# A minibinder on the helical face of a chemotaxis protein

The binder covers a long helical surface of a methyl-accepting chemotaxis protein from an unclassified Marinobacter. That surface is hydrophobic near the target's C-terminus, polar in the middle, and a mixture of aliphatic and charged side chains at the far end. The 87-residue binder meets it mainly with helix 1, supported by helix 2. Every structure and binding outcome described here is a computational prediction, not a measurement.

Target sequence: MADQTNLLALNAAIEAARAGEHGRGFAVVADEVRNLARRTQESTREIHAIIETLLSRSSASVLIAGEGNIAANKGLERMLEAEGMLNEITESVGNIAEMAIQMAAAVEEQSQVSEQINEQVGKISVLAADSLVQGEQTTASVQKIEIIAGELRELVVRFKQ

Starting binder: GGKKKKKKEKLKKEMIKLLKKILKLTSQNNKRGKKQIAATDKVMKDIKDPKLKKALKALKNIFLNLVIITGKMMPKIRAAIKVVKSL

This is the structural model for those sequences.
């Protein structure tokens, strides 16, 4: 009874790990039980004592198996919690990746704006340089006008004489 | 008589020549001012920064004053040419 229960639990564990494979050994236990059965017909009193012993050990085995099931269920519950946490982490990583893509696009746009500002400063510099040249030429032109106005004033005086 | 009249005609031609030189230089300065106002407006159109825009407006005002002054001078010079021609 206890050995058959252990083999069943072992086979279930092997099946779950079977991405991993394989099991054995059942036949040896069956021969042991059969030998015990043959000896029982010789002593009715021994059969009653053996039955009482088996019932006591079977009750203990059921209790131990029950405690093992509670521990396994707690382990399963923890694994389900861990899986839930991993799913939340995976979703959060996906959201971070999407934000990183949006950040890269924003950085590219900011780089393009910076290039436009540099171009605008270049246009202002060219305008400033040309404005200085035009100011110098205007000053020279006004000086020429002042000289010519002086000559004109002299001619007006001579014309009035 | 005749000699004095000929001398005055020579001076009159010389005065018109000098007035036309002043008018030409004044007209060139007026055009220079208008050109720089247009160039400044074209650059300022693309500028968003308030400090840069303020500096460009100040530059525009310098050339606007040149346009105003030369604009007032040109009709006065033309009137003077007209007066000298009638002498």
């Amino acid at each position: 009874m206890a050995d058959q229960t252990n083999l069943l639990a072992l086979n279930a564990a092997i099946e779950a790990a079977r991405a991993g494979e394989h099991g054995r050994g059942f036949a040896v236990v069956a021969d042991e039980v059969r030998n015990l059965a043959r000896r029982t017909q010789e002593s009715t009193r021994e059969i009653h004592a053996i039955i009482e012993t088996l019932l006591s050990r079977s009750s203990a085995s059921v209790l131990i198996a029950g405690e093992g099931n509670i521990a396994a269920n707690k382990g399963l519950e923890r694994m389900l919690e861990a899986e839930g946490m991993l799913n939340e982490i995976t979703e959060s990583v996906g959201n971070i990746a999407e934000m990183a893509i949006q950040m890269a696009a924003a950085v590219e746009e900011q780089s393009q704006v910076s290039e436009q500002i540099n171009e605008q400063v270049g246009k202002i510099s060219v305008l400033a340089a040309d404005s200085l040249v035009q100011g110098e030429q205007t000053t020279a032109s006004v000086q020429k006008i002042e000289i010519i106005a002086g000559e004109l004033r002299e001619l007006v005086v001579r014309f009035k004489q | 008589g005749g000699k004095k009249k000929k001398k005055k005609e020579k001076l009159k031609k010389e005065m018109i020549k000098l007035l036309k030189k002043i008018l030409k230089l004044t007209s060139q300065n007026n055009k220079r001012g208008k050109k720089q106002i247009a160039a400044t407006d074209k650059v300022m159109k693309d500028i968003k920064d308030p400090k840069l825009k303020k500096a460009l407006k100040a530059l525009k005002n310098i050339f606007l004053n040149l346009v105003i002054i030369t604009g007032k001078m040109m009709p006065k010079i033309r009137a003077a040419i007209k007066v000298v021609k009638s002498l």

Each round edits the current lead, initially the starting binder, and is judged against it. Edited residues belong to the binder, and their contact partners to the target.

## Packing along the two helices

Round 1 tests E14D+L18Y+L25I+F63E. Binder E14 rests on target L155, L18 on I148, E151 and L152, L25 on I145, and F63 on S131. Predicted binding deteriorates. The variant has no reliable placement, so the loss cannot be traced to one edit.

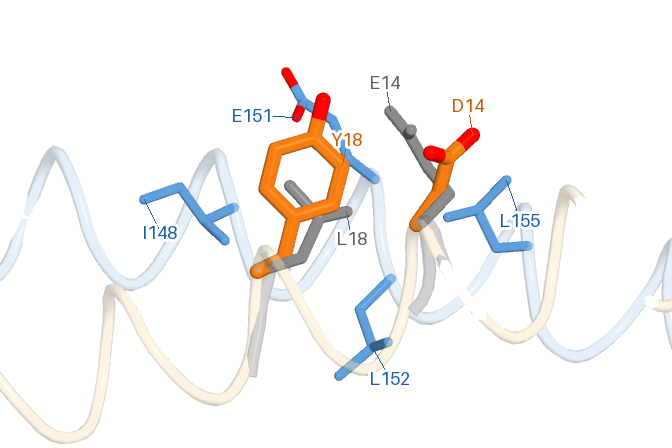
L18Y and E14D, overlaid on the earlier pose near target I148, E151, L152 and L155, with old side chains gray, new ones orange and target residues blue. These views use one predicted model apiece and draw its polar contacts as dashes; the text follows the consensus of the predictions, so the two can differ.

Round 2, L18W+R32A, replaces the same leucine and an arginine that hydrogen-bonds to target Q134 and lies against Q137. The computed call is strongly unfavorable. No dependable pose emerges; tryptophan's bulk, the removed hydrogen bond or both could be responsible.

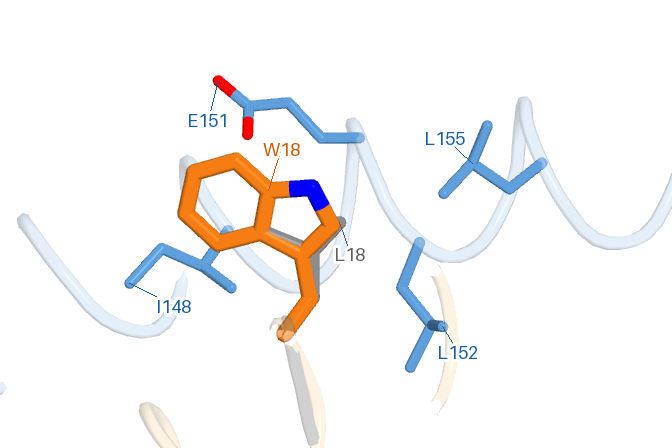
L18W, overlaid on the earlier pose beside target I148, E151, L152 and L155.

In round 3, V43W+L52F alters two residues touching target I124, with V43 also reaching L127. The model makes this a poorer binder. Its placement is uncertain, though two added rings may crowd this aliphatic patch.

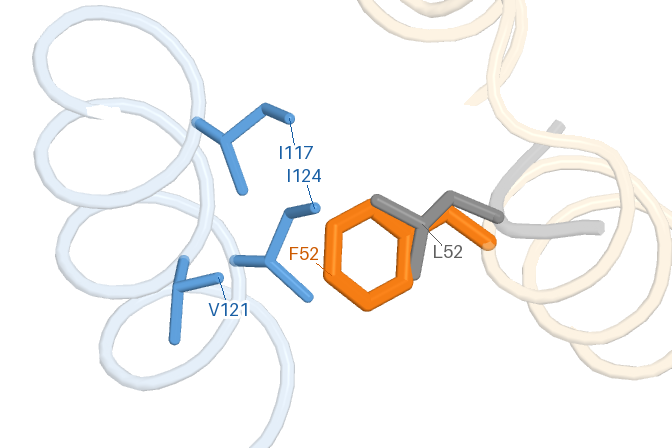
L52F with target I117, V121 and I124.

Round 4 introduces M15F+L18K, where M15 spans target L152, L155, V156 and F159 and L18 adjoins E151. The variant is predicted to grip less firmly. K18 forms a salt bridge with E151, but F15 reaches only L152 and L155, and binder L87 leaves F159. Thinner packing at this end plausibly outweighs the new charge pair.

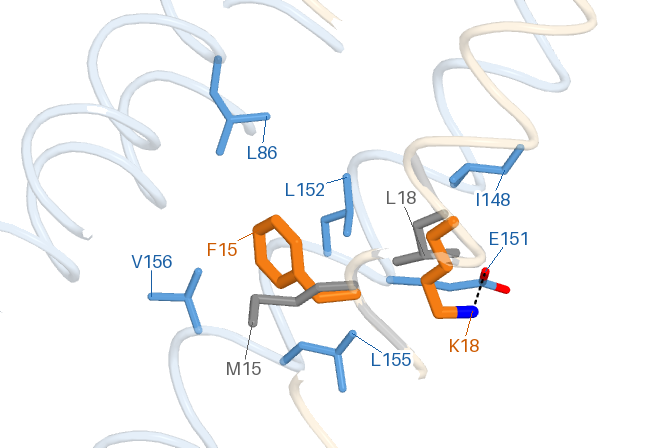
L18K and M15F near target I148, E151, L152, L155 and V156.

Round 5 makes the single edit T40M, at a threonine lying against target L127. The expected effect on affinity is detrimental. Without a trustworthy pose, lack of room for the longer side chain remains a conjecture.

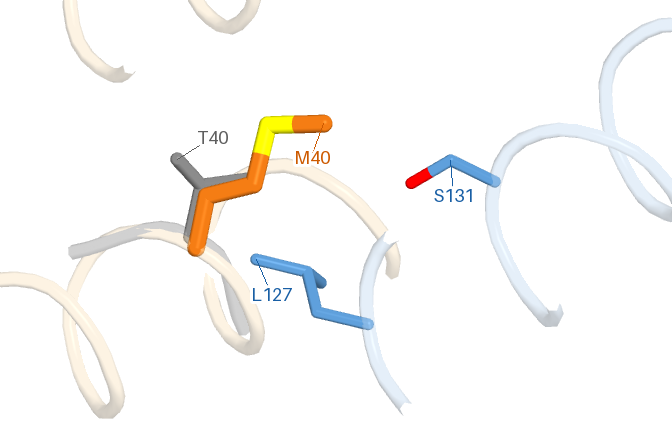
T40M, overlaid on the earlier pose beside target L127 and S131.

Round 6, E14V+L66H, changes the residues that touch target L155 and T138, respectively. Modelled binding weakens. The complex is too uncertain for contacts to explain why.

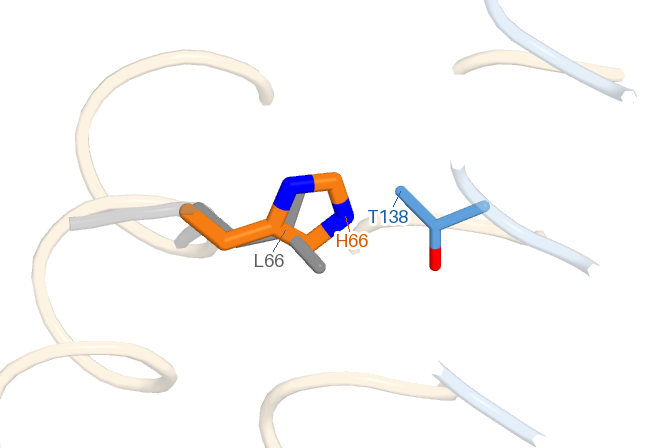
L66H, overlaid on the earlier pose beside target T138.

## The region around target S131

Round 7 applies D46E+F63W. Binder D46 has a salt bridge with target K123 and a backbone hydrogen bond with Q120, while F63 touches only S131. The predicted verdict is favorable, and the variant becomes the current lead. E46 keeps the salt bridge, and W63 hydrogen-bonds to S131 while covering Q134 and G135. The pose shifts, and binder R32 gains a hydrogen bond to T138. Glycine's lack of a side chain may leave room for the broad indole, although the two edits are not separated.

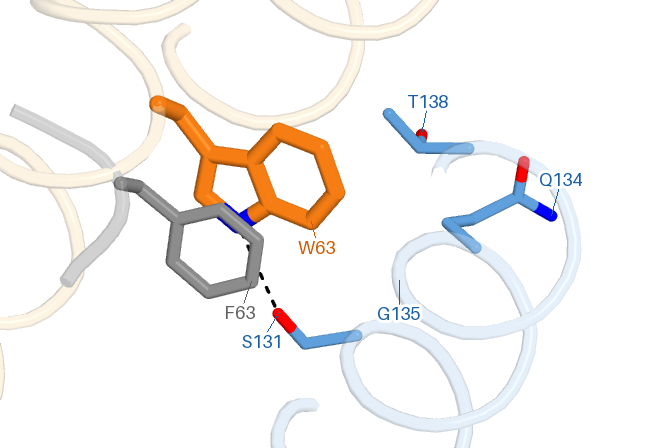
F63W with target S131, Q134, G135 and T138.

Round 8, W63T, exchanges that tryptophan over target S131, Q134 and G135 for threonine. The result is predicted to be a much poorer binder. It has no convincing pose, suggesting that a small hydroxyl-bearing side chain cannot replace the ring's coverage.

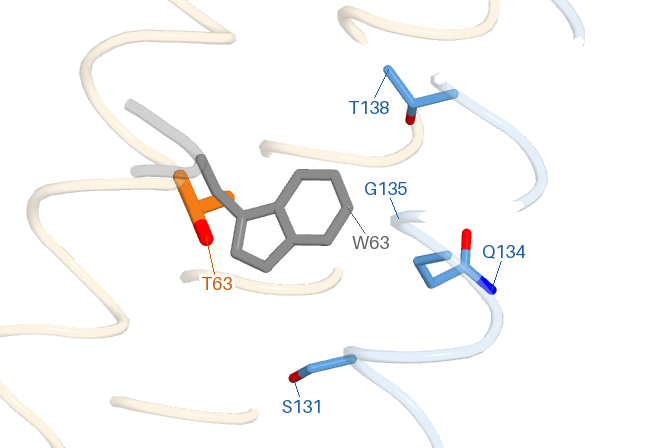
W63T with target S131, Q134, G135 and T138.

## Helix 1 opposite target L155 and L127

In round 9, E14M replaces the glutamate resting on target L155. The modelled grip is about as firm as before, and the current lead stays. M14 touches the same leucine in a shifted pose, so this contact seems to need no charge.

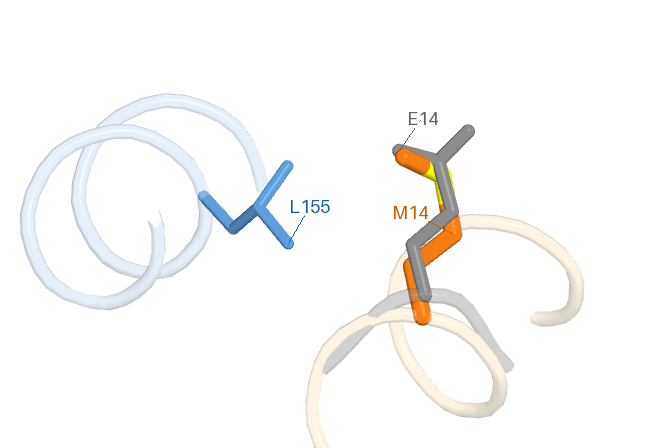
E14M beside target L155.

Round 10, L18V, shortens a residue now contacting target I148, E151, L152 and L155. The computed effect on affinity is detrimental. V18 retains only I148 and L152; binder K8 loses a hydrogen bond to the F159 backbone, and I22 loses I145. Valine probably lacks the reach this site needs.

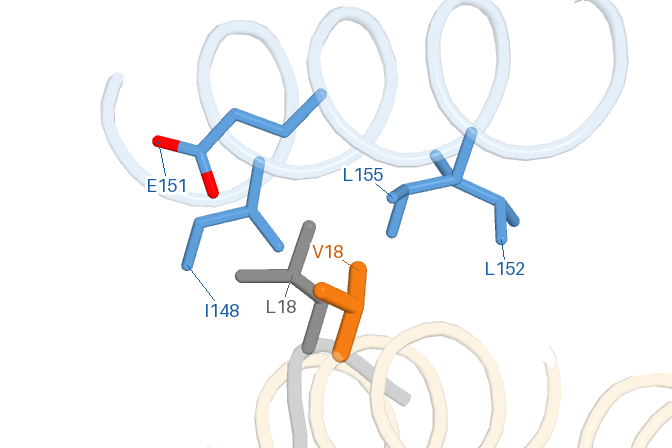
L18V with target I148, E151, L152 and L155.

Round 11 tests A39K, at an alanine that only grazes target L127. Predicted binding improves, and the edit joins the current lead. K39 forms a salt bridge with target D130, the likely source of the gain, since alanine can neither reach nor complement that carboxylate.

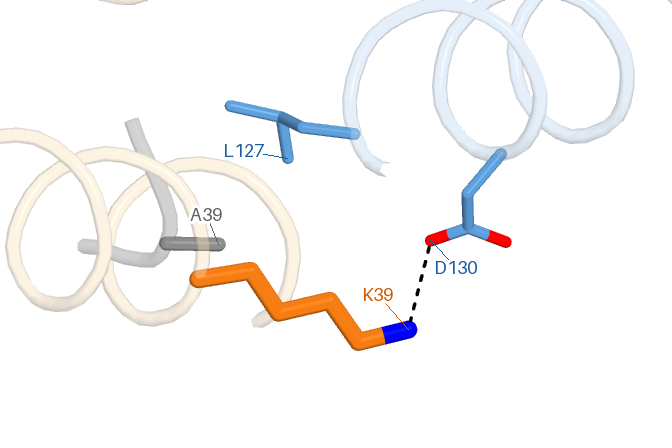
A39K with target L127 and D130.

## The stretch from target S141 to F159

Round 12 combines L11V+L25F. Binder L11 lies against target R158 and F159, and L25 against I145. The computed call is strongly unfavorable. V11 trades R158 for L155, F25 spreads onto K144 and I148, and helix 2 picks up target I89 and I96. These added contacts do not explain the loss, though they may reflect a less suitable seating.

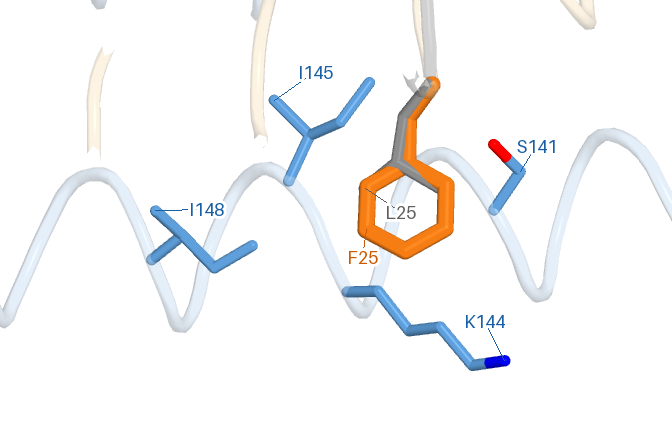
L25F with target S141, K144, I145 and I148.

Round 13, K12V, replaces a lysine that scarcely meets target F159. The prediction is a poorer binder. V12 does pack against F159 in a shifted pose, so contacts offer no clear reason; valine's low helix propensity is one possibility.

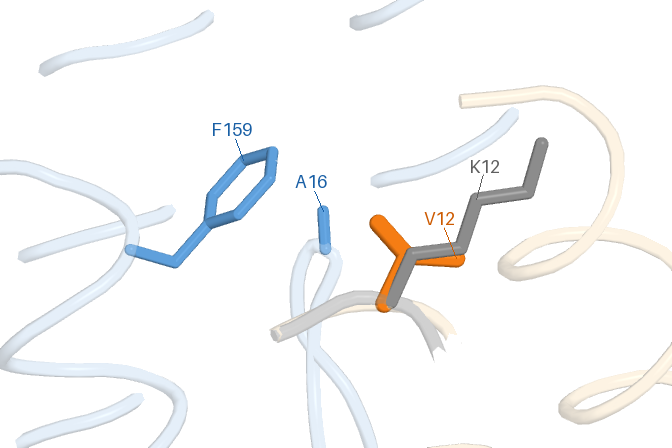
K12V with target A16 and F159.

In round 14, K8Q+L11V changes two residues on target F159, with L11 also touching R158. The variant is expected to hold the target less firmly. Both new residues keep F159, but the pose moves and V11 again exchanges R158 for L155, perhaps because it is too short.

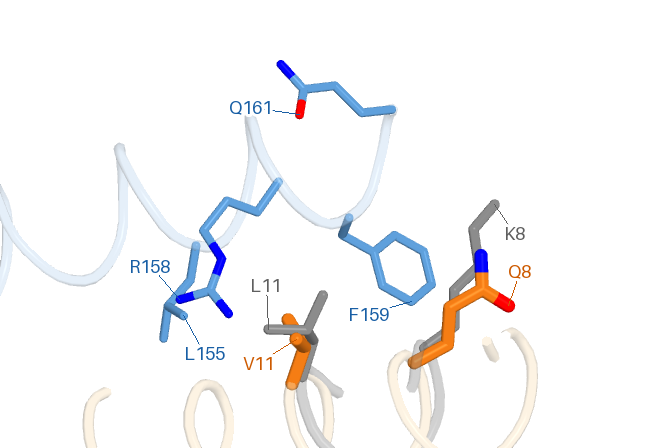
L11V and K8Q with target L155, R158, F159 and Q161.

Round 15 tests L18F+L59M. Binder L18 sits on target I148, E151 and L152, and L59 on L127 and S131. The predicted effect on affinity is severely detrimental. F18 adds L155, while M59 trades S131 for M103. Helix 2 moves toward target E88, I89 and S92, and the binder loses its W63–G135, L66–T138 and Q36–D130 contacts. Either edit could be disrupting the central interface.

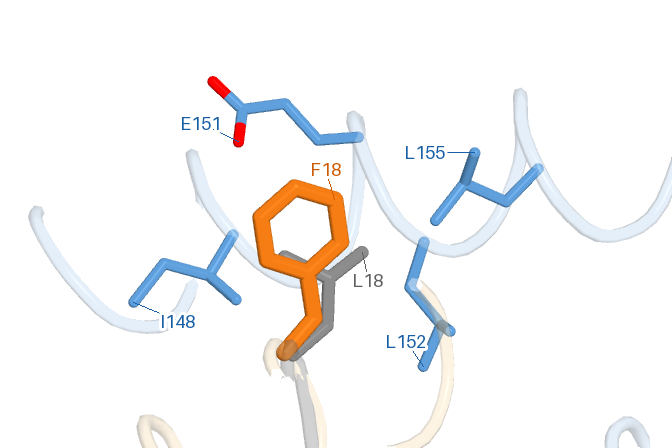
L18F with target I148, E151, L152 and L155.

Round 16, I22Q, replaces an isoleucine packed against target I145 and I148. Computed binding deteriorates. In a shifted pose, Q22 keeps both neighbors and hydrogen-bonds to the I145 backbone, which probably fails to repay the cost of burying an amide among hydrocarbons.

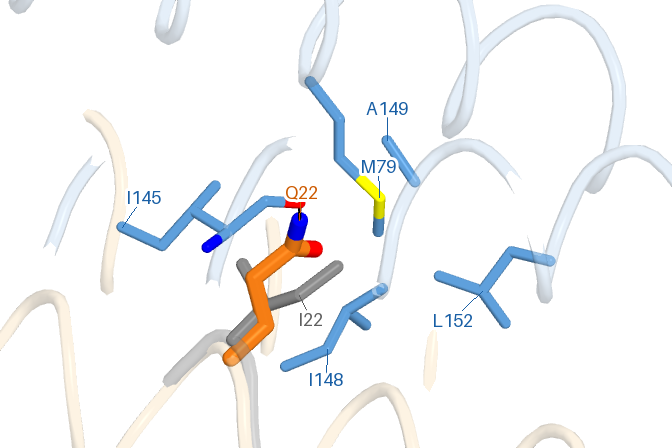
I22Q with target I145, I148, A149 and L152.

Round 17, L11V+L25H, revisits the leucine on target R158 and F159 and the leucine on I145. The modelled call is unfavorable. The pose shifts, with H25 hydrogen-bonding to S141 and touching K144 and I145, and V11 again missing R158. The smaller loss than in round 12 suggests that histidine is better tolerated here than phenylalanine. L11V, never tried alone, may contribute to both losses.

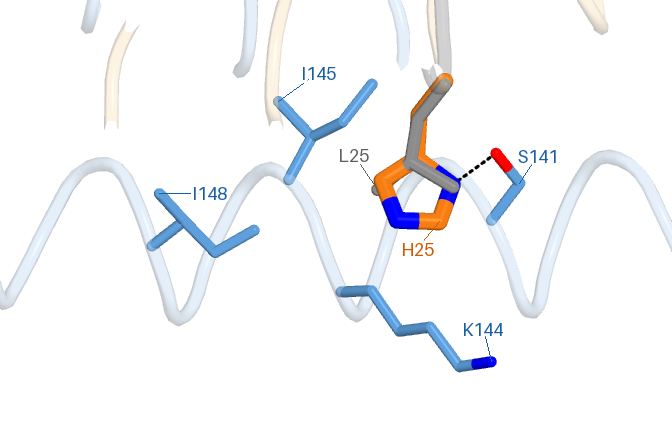
L25H with target S141, K144, I145 and I148.

Round 18 applies E14Q+L18K+K24A+M73D. Binder E14 touches target L155, L18 touches I148, E151 and L152, and neither K24 nor M73 has a lasting contact. The variant is predicted to be a better binder and becomes the current lead. In a shifted pose, Q14 keeps L155, while A24 and D73 make no stable contact. K18 preserves leucine's packing, adds L155 and pairs with E151. That salt bridge is a plausible contributor, but it also appears in the weaker variant of round 4, which lacks M15, and none of the four edits is isolated.

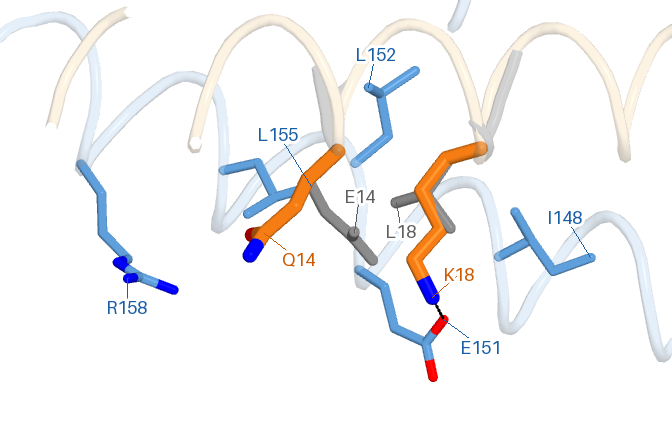
L18K and E14Q with target I148, E151, L152, L155 and R158.

## The interface as a whole

The best design carries E14Q+L18K+K24A+A39K+D46E+F63W+M73D. Its interface is modelled with confidence, and its predicted binding is far better than the starting binder's.

Final binder: GGKKKKKKEKLKKQMIKKLKKILALTSQNNKRGKKQIAKTDKVMKEIKDPKLKKALKALKNIWLNLVIITGKDMPKIRAAIKVVKSL

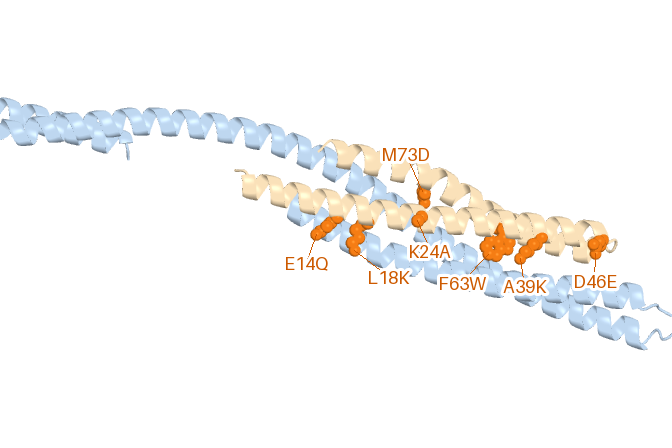
The final complex, with the target pale blue, the binder pale orange and side chains that differ from the start shown as orange spheres.

Along target I145 to F159, the predictions favor aliphatic side chains at binder L11, M15, I22 and L25. Position 18 appears to need length without a ring, and lysine offers both packing and a partner for target E151. Position 14 accepts glutamate or methionine, and carries glutamine in the best design.

In the polar middle, the models favor a broad aromatic at 63, with tryptophan over target S131, Q134 and G135, flanked by L59 and L66. Binder N29, R32 and Q36 supply hydrogen bonds. Farther along, they favor complementary charges, with K39 opposite target D130 and E46 opposite K123, beside compact packing from T40, V43 and L52.

The predictions argue against valine at 12 or 18, glutamine at 22, methionine at 40 and especially threonine at 63. Rings at 15, 18, 25, 43 and 52 and valine at 11 also merit caution, although they are tested only in combinations. Added contacts alone do not ensure better predicted binding, particularly when the rest of the interface must move to accommodate them.